User: I have a nanobody designed against a lactococcin 972 family bacteriocin, with each chain numbered sequentially rather than by an antibody scheme.

Target: MKIKTLVAAAVVGVAALMPSASQAATAATGGFYWSPDGGAQSASLNDPRSGHCYTLRGTHPPFYAMNATDRTARYYSSAGCSGYRGSVAPGMSGNVTRYVKFG

Starting nanobody: QVQLVEYGGGSVQAGGYLRLSCVASGSISSFKFLGWYRQAPGKERELVASITSRGATLYADSVKGRFTISRDNAKNTVYLQMNSLKPEDTAVYYCAAGNNNPFDLDYWGQGTQVTVSS

How does it sit?

Model: All structures and binding effects here are computed, with no experiment behind them. The binder's CDR2 lies along target Tyr64, Met66, Ala68, Gly91 and Ser93, mostly strand residues. CDR3 covers target strand residues Tyr33 to Ser35, Tyr64 and Met66, and reaches loop residues Ala40 and Ser42. From CDR1, binder Phe33 meets target Tyr33. Each step is compared with the parent, the best design so far.

User: Take Phe33 to Val with Thr57 to Tyr. Binder Phe33 rests on target Tyr33, and Thr57 makes a backbone hydrogen bond with target Gly91. Before I order this, does it hurt binding?

Model: Yes, predicted binding suffers badly, and no reliable pose emerges. Valine may be too short to replace the aromatic contact, or tyrosine may crowd the backbone pairing; the two cannot be separated.

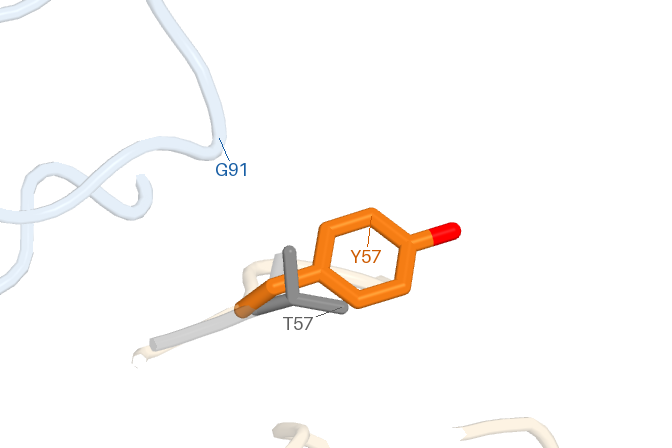
Thr57 to Tyr near target Gly91, overlaid on the parent's pose, with the old side chain gray, the new orange and target residues blue. Only one of the repeated predictions is pictured each time, with dashes for its possible hydrogen bonds; a bond that most other predictions lack is treated as absent in the text.

User: Binder Tyr59 hydrogen-bonds through its backbone to target Tyr64, and Asp104 packs against target Ala40. Is the effect of Tyr59 to Gly with Asp104 to Ser positive, negative or null?

Model: Positive, by prediction, so this becomes the parent. Gly59 keeps the bond, which needs no side chain, while Ser104 only grazes target Ala40. Shedding a ring or a charge beside nonpolar alanine could help, but neither mutation can be credited alone.

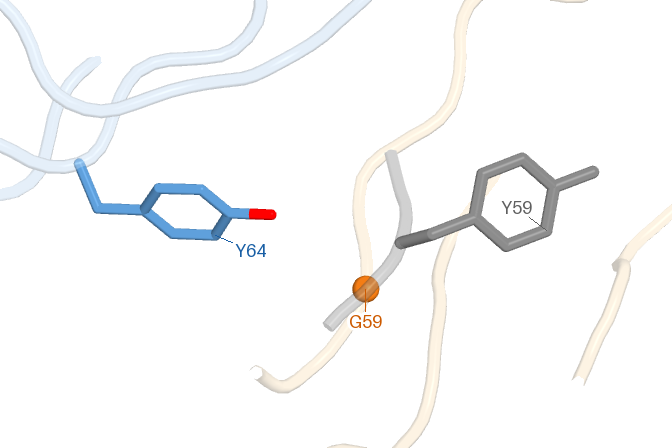
Tyr59 to Gly beside target Tyr64.

User: Binder Ser30, in CDR1, has no lasting target contact. Is binding worse or better with Ser30 to Arg?

Model: Worse in the model, so serine stays. Arginine finds no steady partner either, and the contacts leave the loss unexplained.

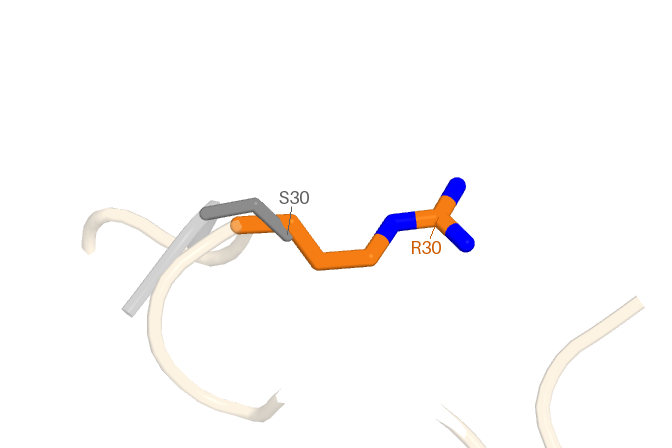
Ser30 to Arg, with no target residue near enough to draw.

User: Binder Leu58 lies on target Tyr64 and Met66, and Phe103 nestles among target Tyr33, Trp34, Ser35, Ala40, Ser42 and Tyr64. Does Leu58 to Glu with Phe103 to Tyr outperform the parent?

Model: No, it is predicted to underperform by far, with no trustworthy pose. Both mutations bring polar groups into largely hydrophobic packing, where giving up water is costly, so either could be responsible.

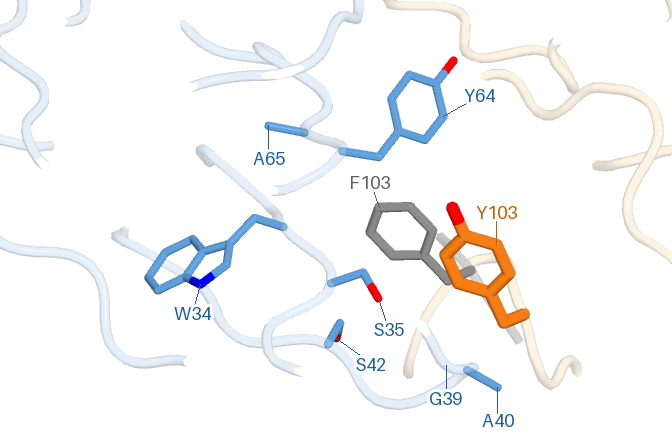
Phe103 to Tyr, overlaid on the parent's pose, among target residues including Trp34, Ser35, Ser42 and Tyr64.

User: Binder Arg54, in CDR2, just brushes target Thr29. Would Arg54 to Gly hurt binding?

Model: No, it is predicted to help, and Gly54 is carried forward. It has no steady target contact. Arginine apparently contributes little, and glycine may let the loop turn more easily.

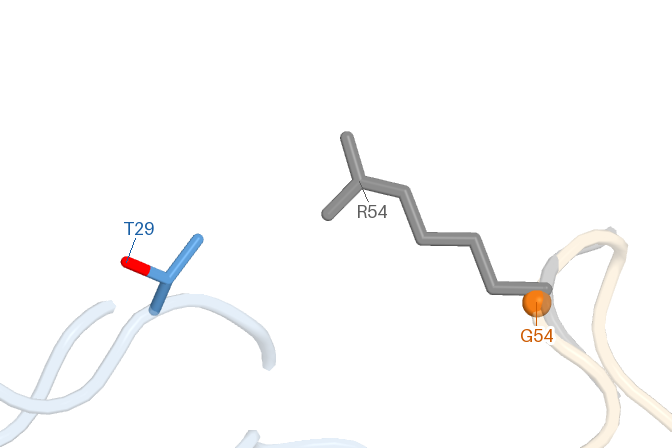
Arg54 to Gly near target Thr29.

User: Binder Ser50, at the base of CDR2, lightly touches target Met66. Is Ser50 to Val positive, negative or null for affinity?

Model: Negative, as computed, so it is dropped. Valine loses that touch, while binder Phe33 now packs against target Met66. A branched, nonpolar side chain may disturb how its neighbours settle.

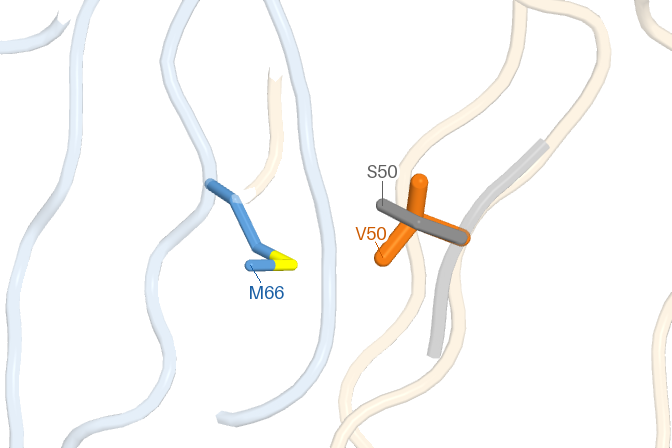
Ser50 to Val near target Met66.

User: Binder Gly59 has that backbone bond to target Tyr64. Is binding worse or better with Gly59 to Arg?

Model: Neither; the prediction is about the same, and the parent keeps glycine. Arginine preserves the bond, consistent with a contact that belongs to the main chain.

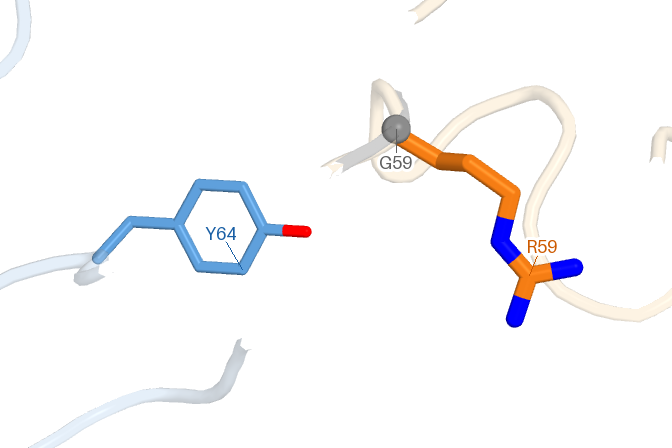
Gly59 to Arg beside target Tyr64.

User: Binder Asn101 hydrogen-bonds to the backbone of target Ala40 and to target Ser42, which it also packs against. Does Asn101 to Thr, with Gly59 to Tyr at the Tyr64 contact, beat the parent?

Model: No, its predicted binding falls far short. Tyr59 keeps the backbone bond and binder Leu58 gains contact with target Ser93, but Thr101 retains only the bond to Ser42. Threonine probably lacks the reach to bridge the target loop, though the restored tyrosine may share the blame.

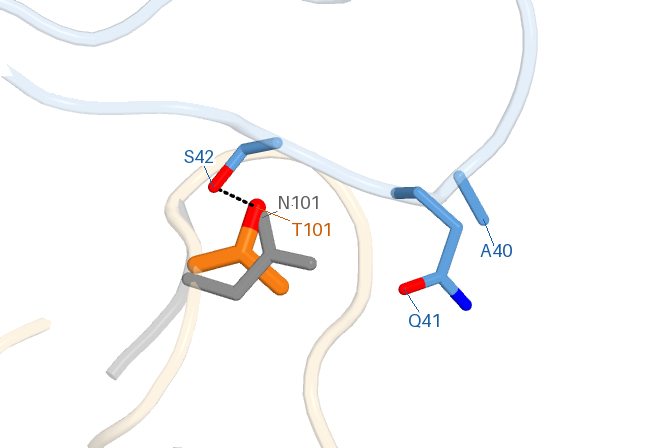
Asn101 to Thr beside target Ala40, Gln41 and Ser42.

User: Binder Ser50 grazes target Met66, and Ser104 now rests against target Ala40. Do Ser50 to Arg and Ser104 to Gly together hurt binding?

Model: Yes, severely in the model, which finds no dependable pose. Arginine may not fit beside the methionine, or glycine may loosen CDR3; the pair leaves that open.

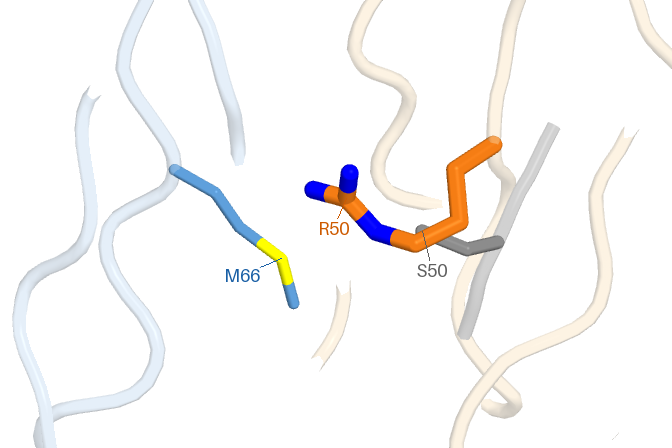
Ser50 to Arg near target Met66.

User: Binder Pro102 packs against target Tyr33 and Met66. Is the effect of Pro102 to Arg positive, negative or null?

Model: Strongly negative, by prediction, with no convincing pose. Proline probably both stiffens CDR3 and fits compactly against those hydrophobic side chains, and a long, charged residue does neither.

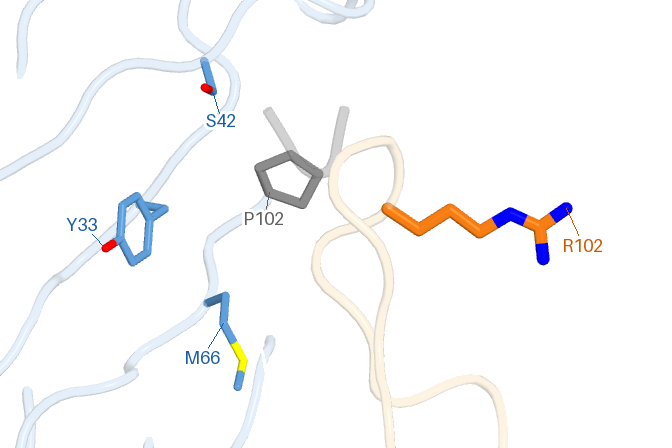
Pro102 to Arg among target Tyr33, Ser42 and Met66.

User: Binder Leu105, in CDR3, makes no steady target contact. Is binding worse or better with Leu105 to Tyr?

Model: Much worse, as modelled. Tyrosine also stays off the target. Binder Leu58 picks up target Ser93, but binder Asn101 loses its hydrogen bonds to target Ala40 and Ser42. This suggests that leucine supports the loop shape that positions Asn101.

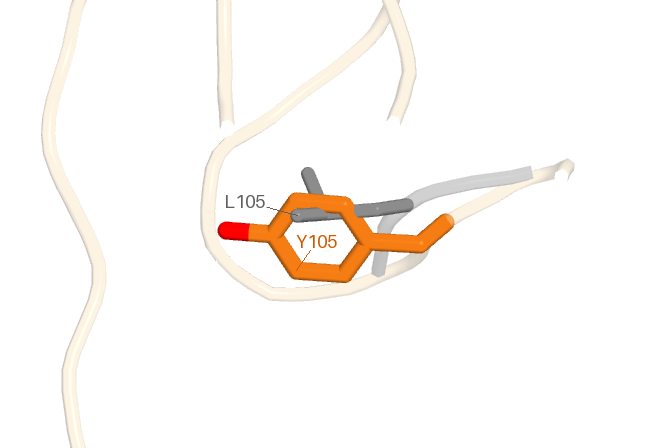
Leu105 to Tyr, with no target residue within drawing range.

User: Back to binder Ser50 and its light touch on target Met66. Does Ser50 to Ala outperform the parent?

Model: No, it is expected to bind far more weakly, and no pose is credible. Since alanine is smaller, crowding cannot explain every loss here. Alanine, valine and arginine all lack serine's hydroxyl, which may help organize the binder itself.

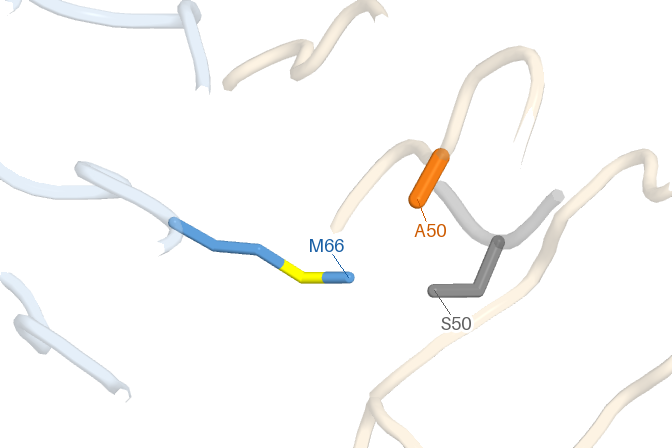
Ser50 to Ala near target Met66.

User: Binder Thr52, in CDR2, sits against target Met66. Before I order Thr52 to Trp, does it hurt binding?

Model: Yes, predicted binding drops sharply. Tryptophan reaches target Met66, Ala68 and Gly91, but binder Ala56 loses Ala68 and binder Thr57 loses its backbone bond to Gly91. The big ring seems to wedge CDR2 away from the strand, costing more than its added contacts provide.

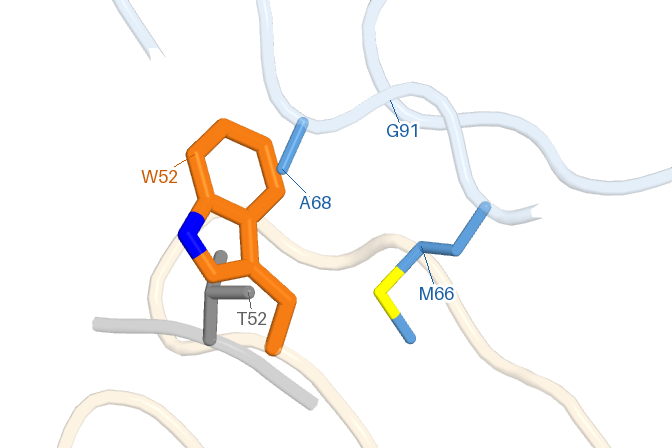
Thr52 to Trp against target Met66, Ala68 and Gly91.

User: Binder Phe33 meets target Tyr33, and Gly59 bonds to target Tyr64. Is Phe33 to Trp with Gly59 to Arg positive, negative or null?

Model: Heavily negative in the prediction, leaving no reliable pose. Arg59 alone is about neutral on this same parent, so tryptophan is the likely cause, perhaps because its larger ring does not fit.

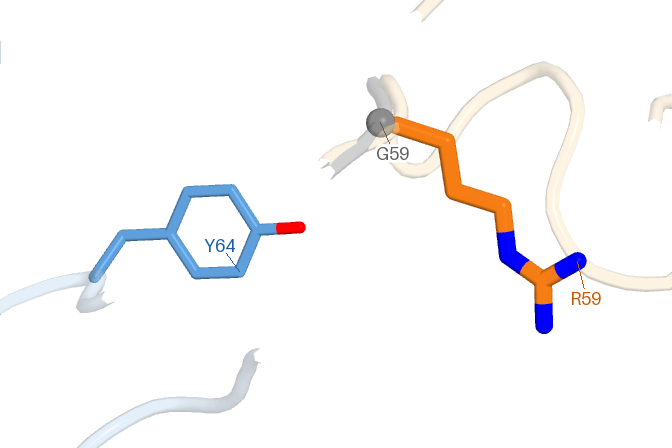
Gly59 to Arg beside target Tyr64, overlaid on the parent's pose.

User: Binder Phe33 and Pro102 both contact target Tyr33, and the proline also meets target Met66. Is binding worse or better with Phe33 to Val plus Pro102 to Phe?

Model: Far worse, as computed, and the pose is uncertain. Moving the aromatic ring from one position to the other apparently does not rebuild the packing, though neither mutation is isolated.

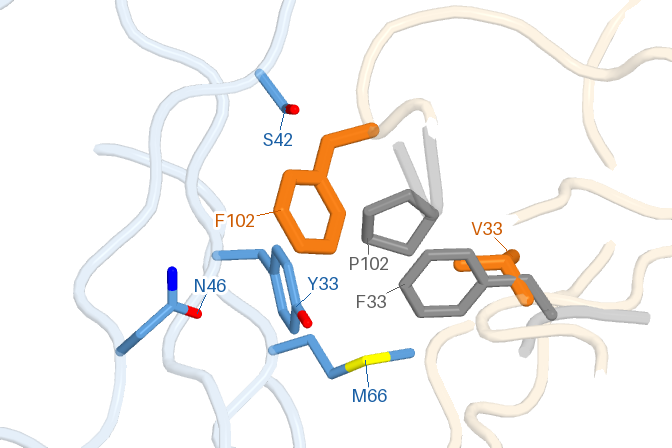
Pro102 to Phe and Phe33 to Val, overlaid on the parent's pose, near target Tyr33, Ser42, Asn46 and Met66.

User: Binder Asn100 skims target Tyr33 and Ser42. Does Asn100 to Leu, with Gly59 to Tyr at the backbone bond to target Tyr64, outperform the parent?

Model: No, it is predicted to lag far behind. Leu100 brushes only Ser42, and Tyr59 keeps its bond. Binder Leu58 gains target Ser93, and binder Lys64 both hydrogen-bonds to and packs against target Tyr64. These contacts do not explain the drop, and either mutation could cause it.

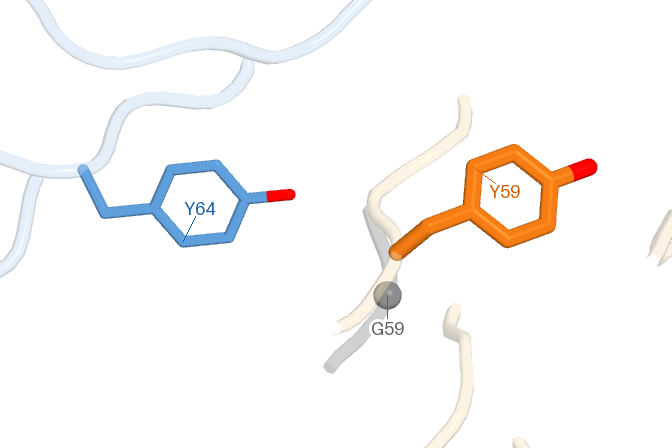
Gly59 to Tyr beside target Tyr64.

User: Binder Gly55, in CDR2, is in faint contact with target Gly91. Does Gly55 to Lys hurt binding?

Model: Yes, the model has it weakening. Lysine grazes target Ala68 and Thr69, and its neighbours shift. Binder Thr52 trades target Met66 for Tyr33, Thr57 packs against Met66 and Gly91, and Ala56 loses Met66 and Ala68. Glycine may permit a turn that keeps Ala56 seated.

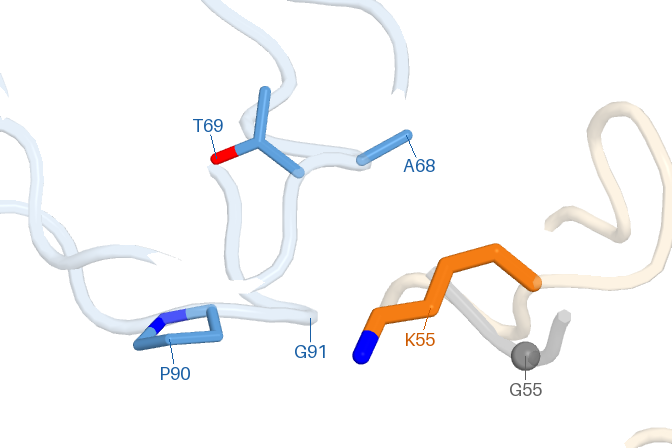
Gly55 to Lys near target Ala68, Thr69, Pro90 and Gly91.

User: Binder Thr52 packs against target Met66 in the parent. Is Thr52 to Ser positive, negative or null?

Model: Positive, by prediction, and this is the new parent. Serine only lightly touches target Met66 and Ala68. It keeps the hydroxyl but drops a methyl, which may let CDR2 settle against the target, the reverse of what tryptophan seems to do.

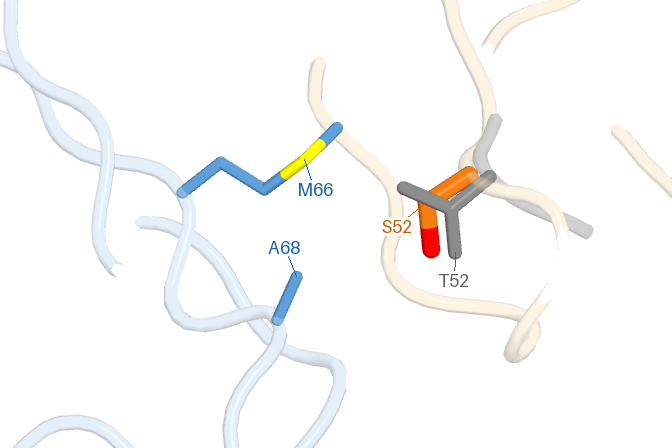
Thr52 to Ser near target Met66 and Ala68.

User: Binder Phe103 is surrounded by target Tyr33, Trp34, Ser35, Ala40, Ser42 and Tyr64. Is binding worse or better with Phe103 to Leu?

Model: Much worse in the model, so phenylalanine stays. Leucine keeps Trp34, Ser35 and Tyr64 but loses the rest, and a new hydrogen bond from binder Lys32 to target Tyr33 does not compensate. Hydrophobicity alone seems insufficient; the site appears to need a broad, flat ring.

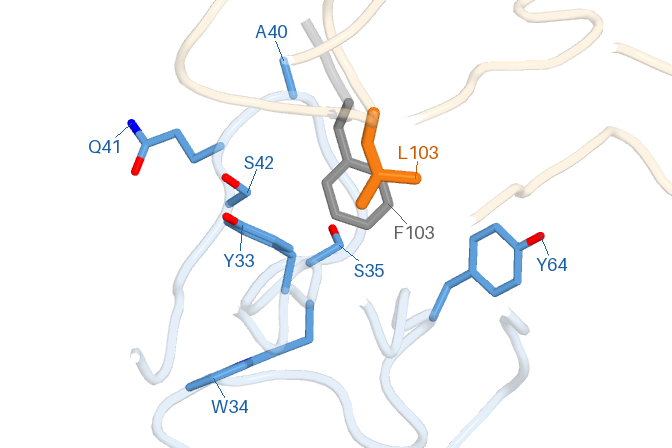
Phe103 to Leu among target residues including Tyr33, Trp34, Ser35 and Tyr64.

User: Which design is best overall?

Model: The one carrying Thr52 to Ser, Arg54 to Gly, Tyr59 to Gly and Asp104 to Ser. It is predicted to bind far better than the start, with a confidently modelled interface.

Its sequence: QVQLVEYGGGSVQAGGYLRLSCVASGSISSFKFLGWYRQAPGKERELVASISSGGATLGADSVKGRFTISRDNAKNTVYLQMNSLKPEDTAVYYCAAGNNNPFSLDYWGQGTQVTVSS

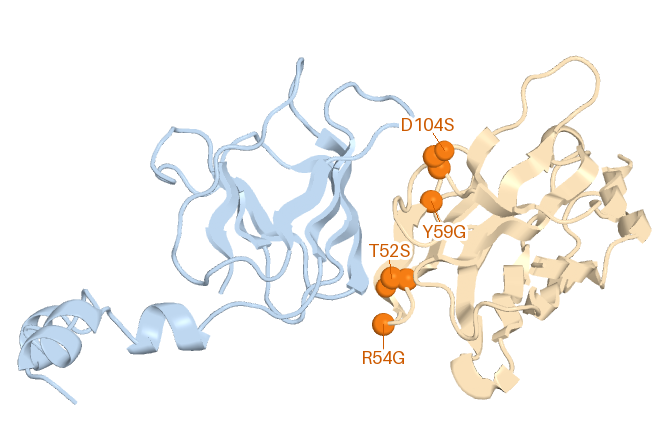
The final complex, with the target pale blue, the binder pale orange and side chains differing from the start as orange spheres.

User: So what does this target want from a binder?

Model: The predictions favor a close-lying CDR2 and a well-shaped CDR3. In CDR3, they favor phenylalanine at 103 against target Tyr33 to Ser35 and Tyr64, proline at 102 on target Tyr33 and Met66, and asparagine at 101 bridging target Ala40 and Ser42. Binder Phe33 adds a ring against target Tyr33, and hydrophobic Leu58 covers target Tyr64 and Met66. The evidence for Phe33, Leu58 and Asn101 comes from contacts and paired mutations, so it is less direct.

In CDR2, binder Thr57 uses its backbone to bond to target Gly91 and Ser93, and Gly59 does likewise with Tyr64. Small residues are favored around them: serine at 50 and 52, glycine at 54 and 55, and the existing Ala56 against target Met66, Ala68 and Gly91. Every retained mutation shrinks a side chain, but shrinking Ser50 or Phe103 is strongly disfavored.

The predictions argue against bulk at 52 or 55, a long charged residue at 102, and assuming that positions away from the target, such as binder Ser30 and Leu105, are free to change.